A nanobody against a Bacillaceae post-transcriptional regulator, swap by swap

The surface this nanobody covered on its target, a post-transcriptional regulator from Bacillaceae, was built from helices and the loops beside them. It mixed acidic side chains with exposed aliphatic and aromatic ones. All structures and binding effects here were computed rather than measured, and they could be mistaken.

Target sequence: MTVHLYEKYREDVAVVLSSKLDEFKVFDYDQVSEDDLWNFLLTKKWRKPREDVHIYEIVRDILSVKVSDFISFQTVEHLKGTDWFSDAGASELEELLKK

Starting nanobody: QVQLVESGGGLVQAGDSLRLSCAASGRNSRFIYMAWFRQAPGKEREFVAAINWLFGFTYYADSVRGRFTISKDNAKNTVNLRMNSLKSEDTAIYYCAATKNIKVSSASSLRASKYWGQGTQVTVSS

The two are predicted to dock like this:
Amino acid sequence: MTVHLYEKYREDVAVVLSSKLDEFKVFDYDQVSEDDLWNFLLTKKWRKPREDVHIYEIVRDILSVKVSDFISFQTVEHLKGTDWFSDAGASELEELLKK
Amino acid sequence: QVQLVESGGGLVQAGDSLRLSCAASGRNSRFIYMAWFRQAPGKEREFVAAINWLFGFTYYADSVRGRFTISKDNAKNTVNLRMNSLKSEDTAIYYCAATKNIKVSSASSLRASKYWGQGTQVTVSS
Repeated sequence: MTVHLYEKYREDVAVVLSSKLDEFKVFDYDQVSEDDLWNFLLTKKWRKPREDVHIYEIVRDILSVKVSDFISFQTVEHLKGTDWFSDAGASELEELLKK
Repeated sequence: QVQLVESGGGLVQAGDSLRLSCAASGRNSRFIYMAWFRQAPGKEREFVAAINWLFGFTYYADSVRGRFTISKDNAKNTVNLRMNSLKSEDTAIYYCAATKNIKVSSASSLRASKYWGQGTQVTVSS
């Protein structure tokens, strides 16, 4: 298991993560967690982390997350782990997930 | 305030086709899934078809696969159910449902959808 370079900032920005989750709740997406948001950031936003990053840059990145991008990512990640009706949807999803 | 309004129900003969529509309106009407359920007299509400709004994946109950087609119109925020080769056992009240729940994993999860329409009657006579 490899620790992401920005993992050490998570506790420092917890209030910002919570604020972003509150934004999602305004749109009635209240079933998502801080872990979901953090994982999105680590895997999609911060694919190429920098050693010289400043905390204000991490805060800015969190606040700039678009609801639509996050929800699309979460939907795909959830569908990877499910056998949703198994037949037609799984096949089409496999093509999408090869990206 | 989200509203779902079904239309297109009616009385038809066995073998006929019918098209149901469900229009979603109001603020915060960006759903993850929209679905059709139906309920015949004296029976439990049963899953018919669903569509993933974001990617367009479709899902069907075995009893309707090959006869029914669900589709969406993003511009009109509408989901449609085209029902071909109708049988008397398709007689039911058809309900439109919608959810913003990302973590849907089964048809039974869609029964817990937050948003429901009032239903539209489909009657198929022999």

Numbering runs sequentially along each chain, not by an antibody scheme. At the start, the nanobody's CDR1 loop lay against the target's Phe27 and Tyr29, while CDR2 covered target residues from Thr75 to Leu96. CDR3 reached from the target's Asp28 and Asp36 across to its Trp84. Each variant was made from the best design so far, the incumbent, and compared with it.

The first variant combined Phe57Glu in CDR2 with Ser106Arg in CDR3, and was predicted to weaken binding. Phe57 had rested on the target's Leu79, Glu92, Leu93 and Leu96, while Ser106 only grazed its Trp84. The variant could not be placed reliably. A negative charge among leucines and beside a glutamate may have been costly, though the arginine could also have contributed.

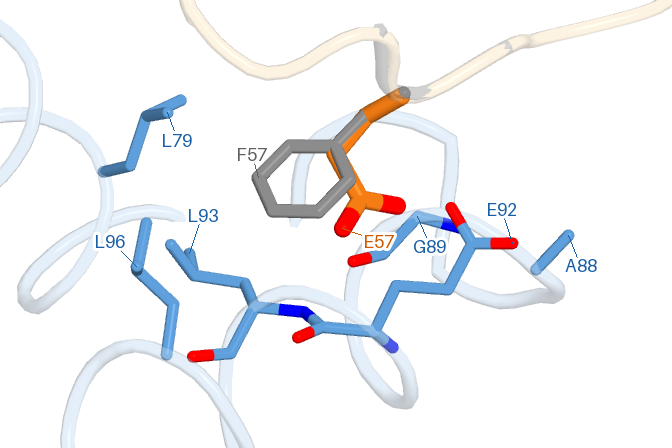
Phe57Glu, laid onto the earlier pose near the target's Leu79, Glu92, Leu93 and Leu96, with the old side chain gray, the new one orange and target residues blue. These views use one predicted model apiece and draw its polar contacts as dashes; a bond that most other predictions lack is treated as absent in the text.

Lys103Asn, in CDR3, was inferior by the score. The lysine had formed a salt bridge with the target's Asp36, hydrogen bonded to its Gln31 backbone and leaned on its His78. With the shorter, neutral asparagine, no dependable binding arrangement emerged. In this version of the loop, the lysine's reach or charge seemed to matter.

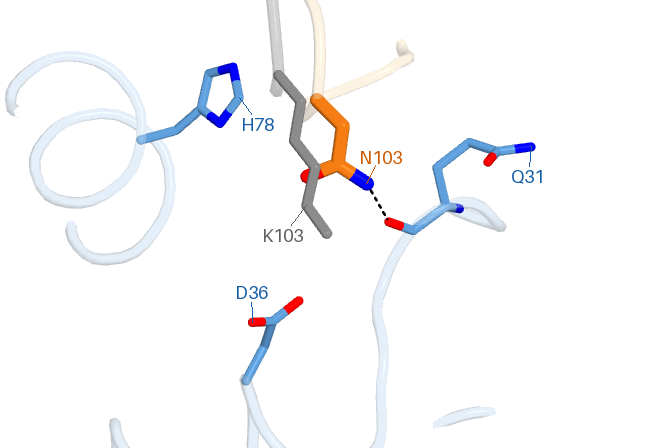
Lys103Asn with the target's Gln31, Asp36 and His78.

Tyr59Phe, in CDR2, left predicted binding about the same. Both rings lay against the target's Trp84 and Phe85, so the tyrosine hydroxyl appeared to add little. The starting design remained the incumbent.

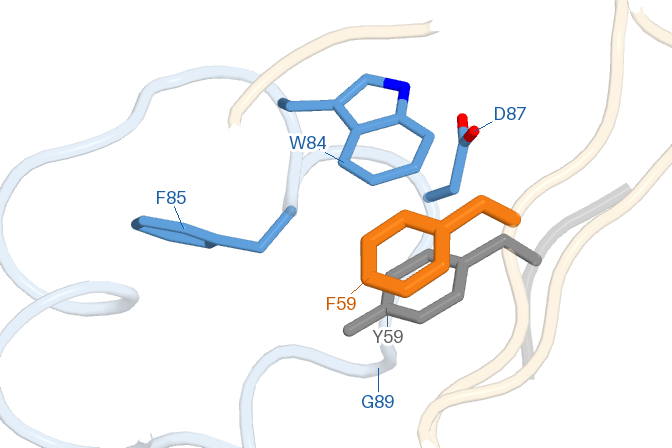
Tyr59Phe beside the target's Trp84 and Phe85.

With Ile102Pro in CDR3, the predicted effect was positive. Isoleucine had touched the target's Ile71, Gln74 and Thr75. Proline kept Gln74 and Thr75 and picked up the target's Val32, while the binder's Ile32 took over the contact with Ile71. Proline restricts the backbone, so it may have steadied the loop in a shape that suited this site. This variant became the incumbent.

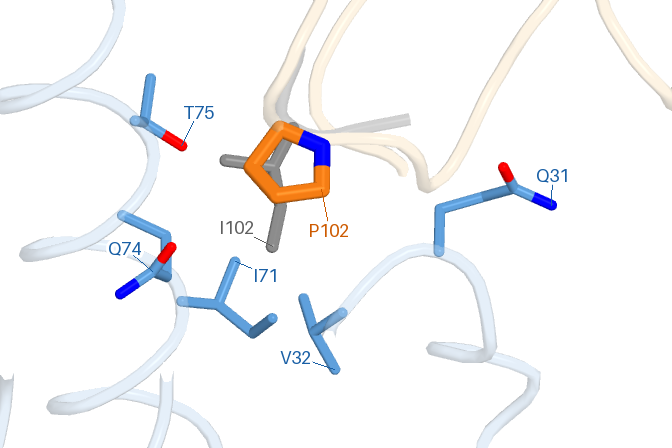
Ile102Pro among the target's Val32, Ile71, Gln74 and Thr75.

Arg30Ile in CDR1, together with Lys100Asn in CDR3, made the nanobody less likely to bind, by the model. Position 30 lost its backbone hydrogen bond to the target's Tyr29. Lys100 had bonded to the backbone of the target's Phe27 and stretched along Asp28 and Tyr29, whereas asparagine managed only a bond to the Asp28 backbone. Losing positive charges near an acidic loop was a plausible cause, but the swaps could not be separated.

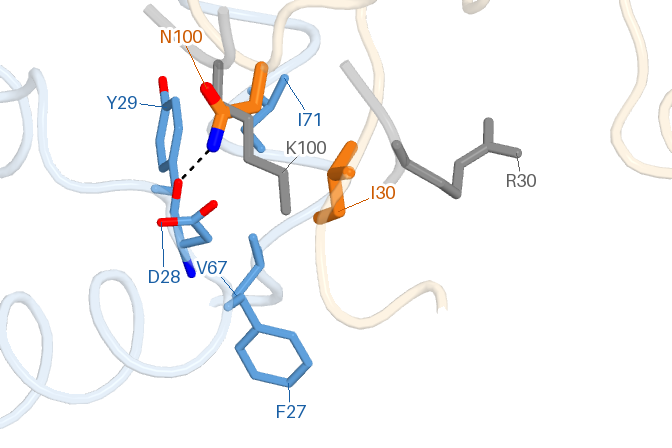
Lys100Asn and Arg30Ile near the target's Phe27, Asp28 and Tyr29.

Tyr59Trp was level with the incumbent by the score and was set aside. The larger ring stayed on the target's Trp84, hydrogen bonded to that residue's backbone and traded Phe85 for Ala88. There was apparently room for it, but no net reward.

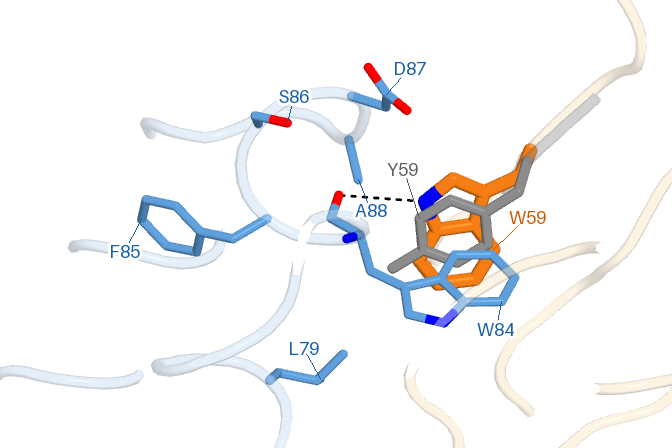
Tyr59Trp with the target's Trp84, Phe85 and Ala88.

The next variant paired Ile32Asn in CDR1 with Phe57Met, and its predicted effect was negative. Asn32 hydrogen bonded to the target's Thr75 but gave up the isoleucine's contacts with Tyr29 and Ile71. Met57 touched the target's Phe85 and Gly89, leaving Leu79, Glu92 and Leu93 behind. The binder's Arg30 also lost its backbone bond. The new polar contact probably could not repay the lost nonpolar ones, whichever swap cost more.

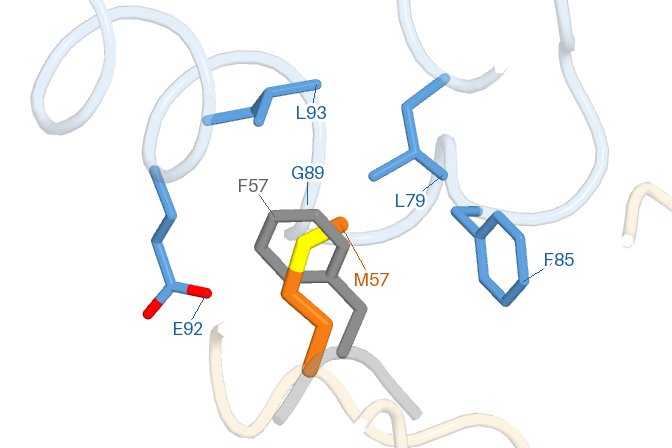
Phe57Met near the target's Leu79, Phe85, Gly89, Glu92 and Leu93.

Tyr33Gly, in CDR1, was predicted to weaken binding sharply. The tyrosine had only brushed the target's Thr75, Leu79 and Trp84, yet without it the model found no convincing complex. Such light contacts did not explain so large a loss. The ring may have supported the neighboring binder loops, or glycine may have made CDR1 too flexible.

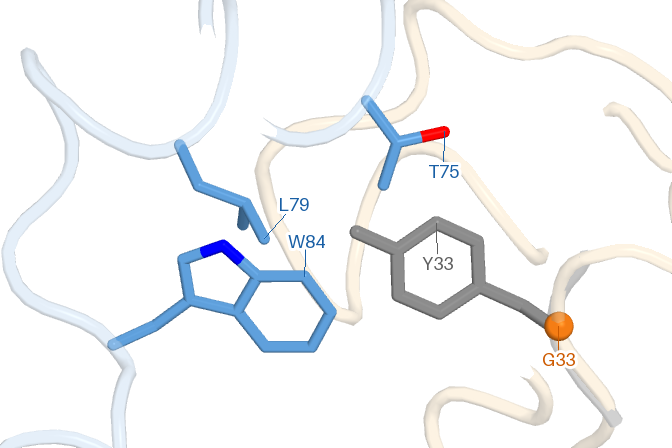
Tyr33Gly, laid onto the earlier pose, with the target's Thr75, Leu79 and Trp84.

Arg30Asn made no appreciable difference to predicted binding and was not kept. Asparagine preserved the hydrogen bond to the target's Tyr29, which used the binder's backbone and so did not need arginine. This made Lys100Asn the likelier culprit in the earlier pair, although isoleucine at 30 was never tested alone.

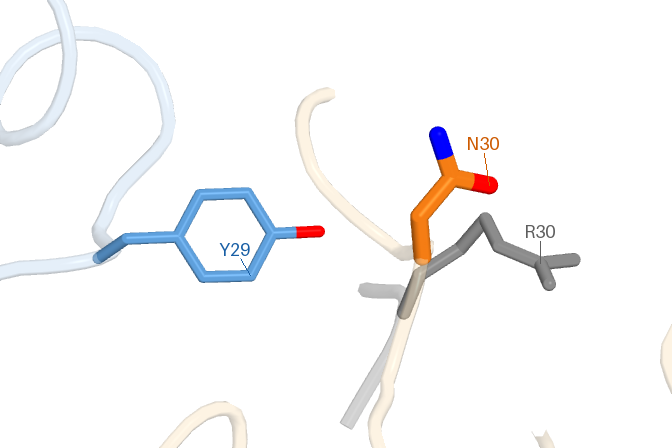
Arg30Asn next to the target's Tyr29.

Lys103Asn, now made beside Pro102, was predicted to strengthen binding. The salt bridge to the target's Asp36 gave way to hydrogen bonds with its Asp36, Gln74, His78 and Gln31 backbone. The binder's Pro102 also reached the target's Ile71, and Ser105 gained a backbone bond to Trp84. Only the proline distinguished this from the earlier attempt, so it presumably positioned the short amide where it could both donate and accept hydrogen bonds. This became the incumbent.

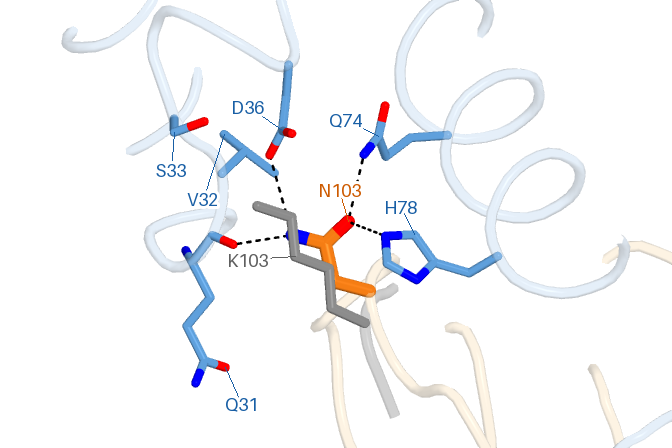
Lys103Asn amid the target's Gln31, Asp36, Gln74 and His78.

For Phe57Ile the predicted effect was neutral, and the incumbent stood. Isoleucine held on to the target's Leu79 but no longer reached Glu92, Leu93 or Leu96. The ring's broad contact with that helix seemed to be worth less than it looked.

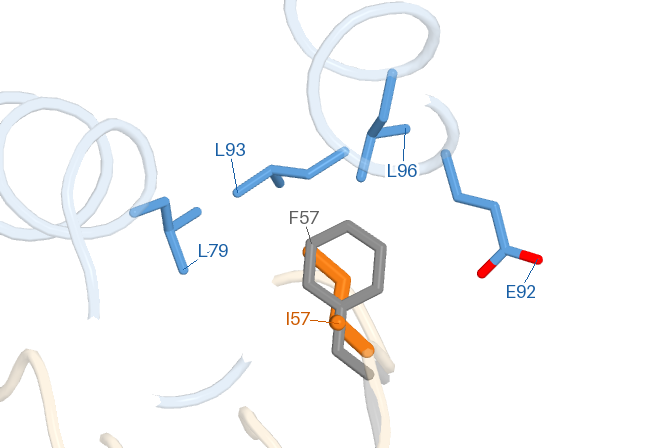
Phe57Ile facing the target's Leu79, Glu92, Leu93 and Leu96.

By the model, Ser105Leu in CDR3 made binding less likely. Serine had sat against the target's Thr82, with backbone hydrogen bonds to Thr82 and Trp84. Leucine kept only the bond to Thr82 and leaned on the target's His78 instead. Its bulk may have fitted poorly where the binder ran so close to this target loop.

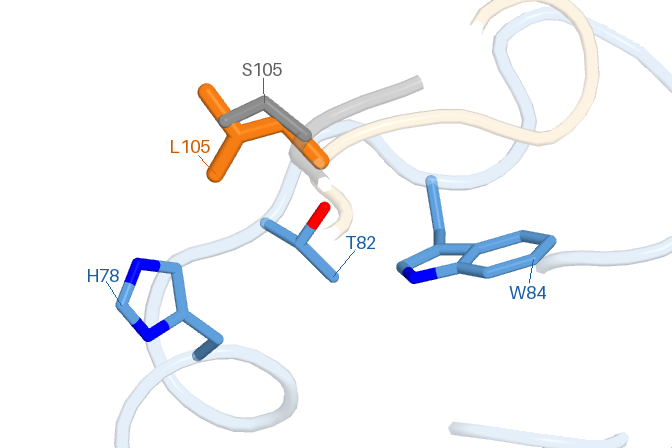
Ser105Leu with the target's His78, Thr82 and Trp84.

Asn28Glu, in CDR1, came out about even by the score and went no further. Asparagine had touched the target's Phe27 and Asp28, while glutamate made no lasting contact, and the binder's Ser105 lost its bond to Trp84. Neither loss appeared to matter much.

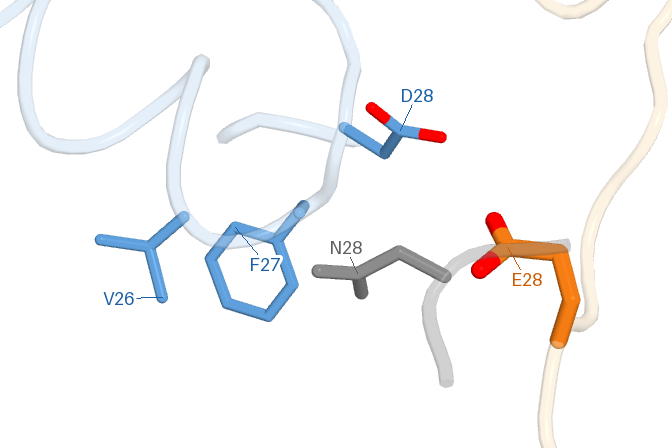
Asn28Glu near the target's Val26, Phe27 and Asp28.

Leu54Val in CDR2 and Val104Trp in CDR3 together had a strongly negative predicted effect. Leu54 had rested on the target's Thr75 and Val104 on its Trp84, and the variant had no trustworthy placement. Forcing a large indole into a valine's space could well have caused crowding, but the change at 54 could not be excluded.

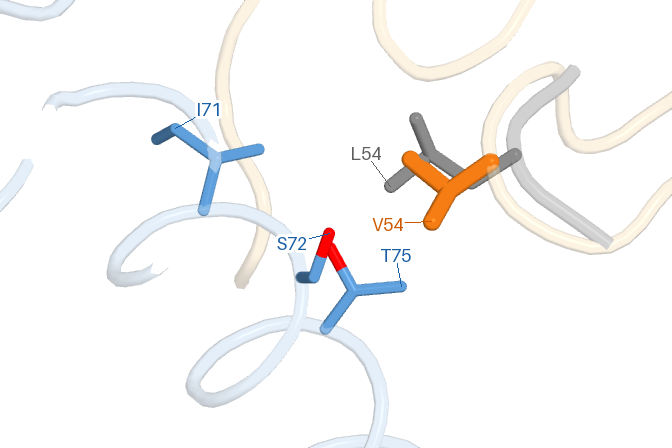
Leu54Val beside the target's Ile71, Ser72 and Thr75.

Phe57Val was predicted neither to strengthen nor to weaken binding noticeably. Valine merely skimmed the target's Glu92 and Leu96, where the ring had made fuller contact. As with isoleucine, a smaller nonpolar residue seemed sufficient, though the incumbent kept its phenylalanine.

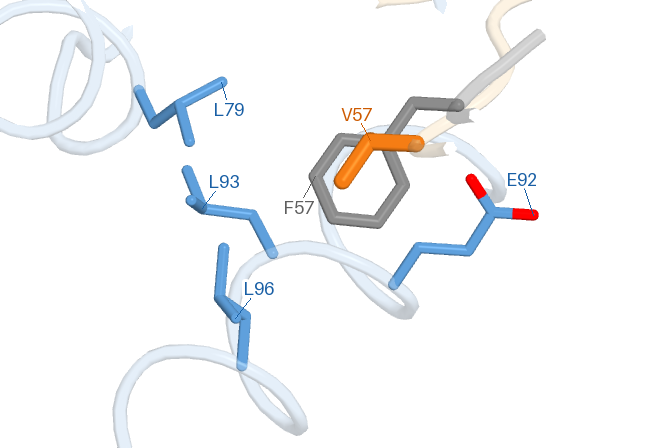
Phe57Val with the target's Leu79, Glu92, Leu93 and Leu96.

Asn101Ile, in CDR3, was far inferior by the score. Asparagine had lain against the target's Gln31, and with isoleucine the complex could not be modelled with confidence. That modest contact did not account for the drop. A branched, nonpolar residue just before Pro102 may have distorted the loop or suited the polar surroundings badly.

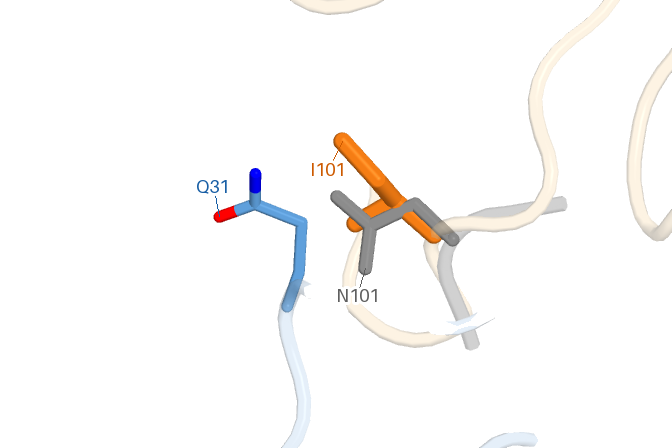
Asn101Ile next to the target's Gln31.

Tyr59Arg with Ser105Gly left the design about as likely to bind, by the model, and neither was adopted. Arginine lay along the target's Trp84 and Phe85, as its flat charged group can on aromatic rings, and bonded to the Trp84 backbone. Glycine lost the backbone bonds to the target's Thr82 and Trp84. The effects may have cancelled, or small size may have mattered more at 105 than those bonds.

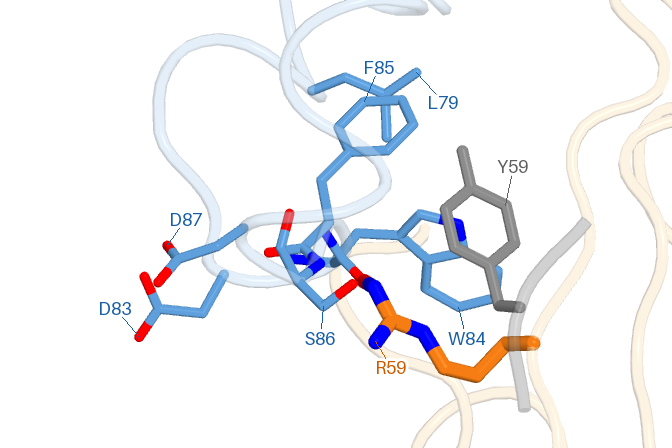
Tyr59Arg with the target's Asp83, Trp84 and Phe85.

Asn52Leu and Leu54Glu, both in CDR2, gave a variant that was superior by the score. Asn52 had hardly reached the target's Thr75 and Leu79. Leu52 now took over the Thr75 contact from position 54, where glutamate hydrogen bonded to the target's Ser72. This division of nonpolar and polar work seemed to outweigh losses elsewhere, including a salt bridge from the binder's Lys114 to the target's Asp30. Neither swap could be credited alone, and both entered the incumbent.

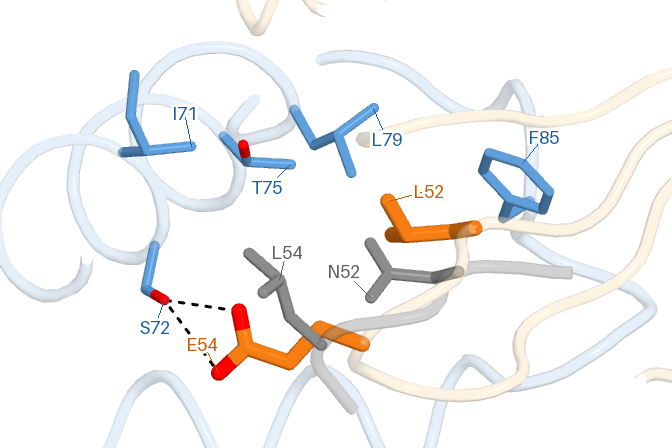
Asn52Leu and Leu54Glu near the target's Ser72, Thr75 and Leu79.

Ser106Tyr and Lys114Asn, both in CDR3, were predicted to weaken binding. Tyrosine, despite its size, only grazed the target's Asp83 and Trp84, and position 114 exchanged a faint contact with the target's Asp28 for one with Gln31. The binder's Tyr115 lost its hydrogen bond to Asp28, although Asn28 and Ser105 gained bonds. Less positive charge near the acidic loop may have hurt, but the contacts gave no clear answer.

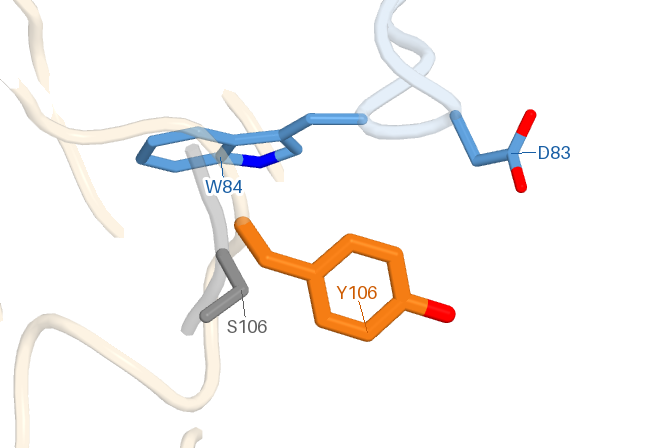
Ser106Tyr beside the target's Asp83 and Trp84.

The best design overall carried Asn52Leu, Leu54Glu, Ile102Pro and Lys103Asn. It was far superior to the start by the score, and its interface was predicted with confidence.

Final nanobody: QVQLVESGGGLVQAGDSLRLSCAASGRNSRFIYMAWFRQAPGKEREFVAAILWEFGFTYYADSVRGRFTISKDNAKNTVNLRMNSLKSEDTAIYYCAATKNPNVSSASSLRASKYWGQGTQVTVSS

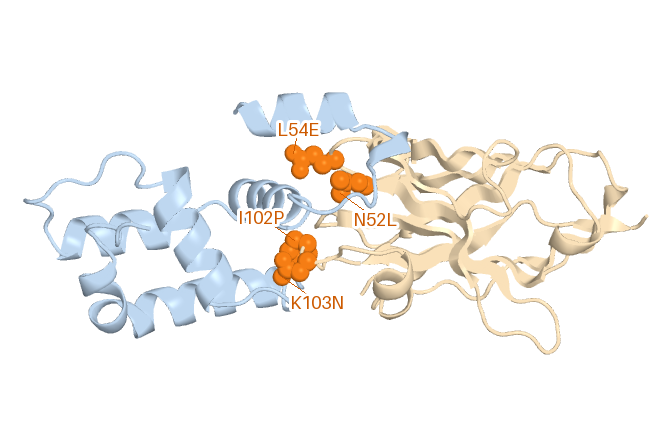
The final complex, with the target pale blue, the binder pale orange and the side chains that differ from the start as orange spheres.

For this target, the predictions favored a closely fitted CDR3. Proline at binder position 102 sat on the target's Val32, Ile71, Gln74 and Thr75, and asparagine at 103, helpful only alongside that proline, bonded to Gln31, Asp36 and Gln74. Around them, the binder's Lys100 and Tyr115 met the target's Asp28, Asn101 met Gln31, and compact residues at 104 and 105 fitted against Trp84 and Thr82.

In the other loops, the predictions favored keeping the binder's Tyr33 and nonpolar Ile32, and pairing leucine at 52 on the target's Thr75 with glutamate at 54 on Ser72. Binder position 57 accepted phenylalanine, isoleucine or valine, 59 accepted any aromatic tried, and 28 and 30 tolerated polar replacements.

The clearest things to avoid, by the model, were glycine at binder position 33, isoleucine at 101 and leucine at 105. Tryptophan at 104, glutamate at 57, large residues at 106 and the loss of lysine at 100 or 114 were also suspect, though each was tried only alongside another swap.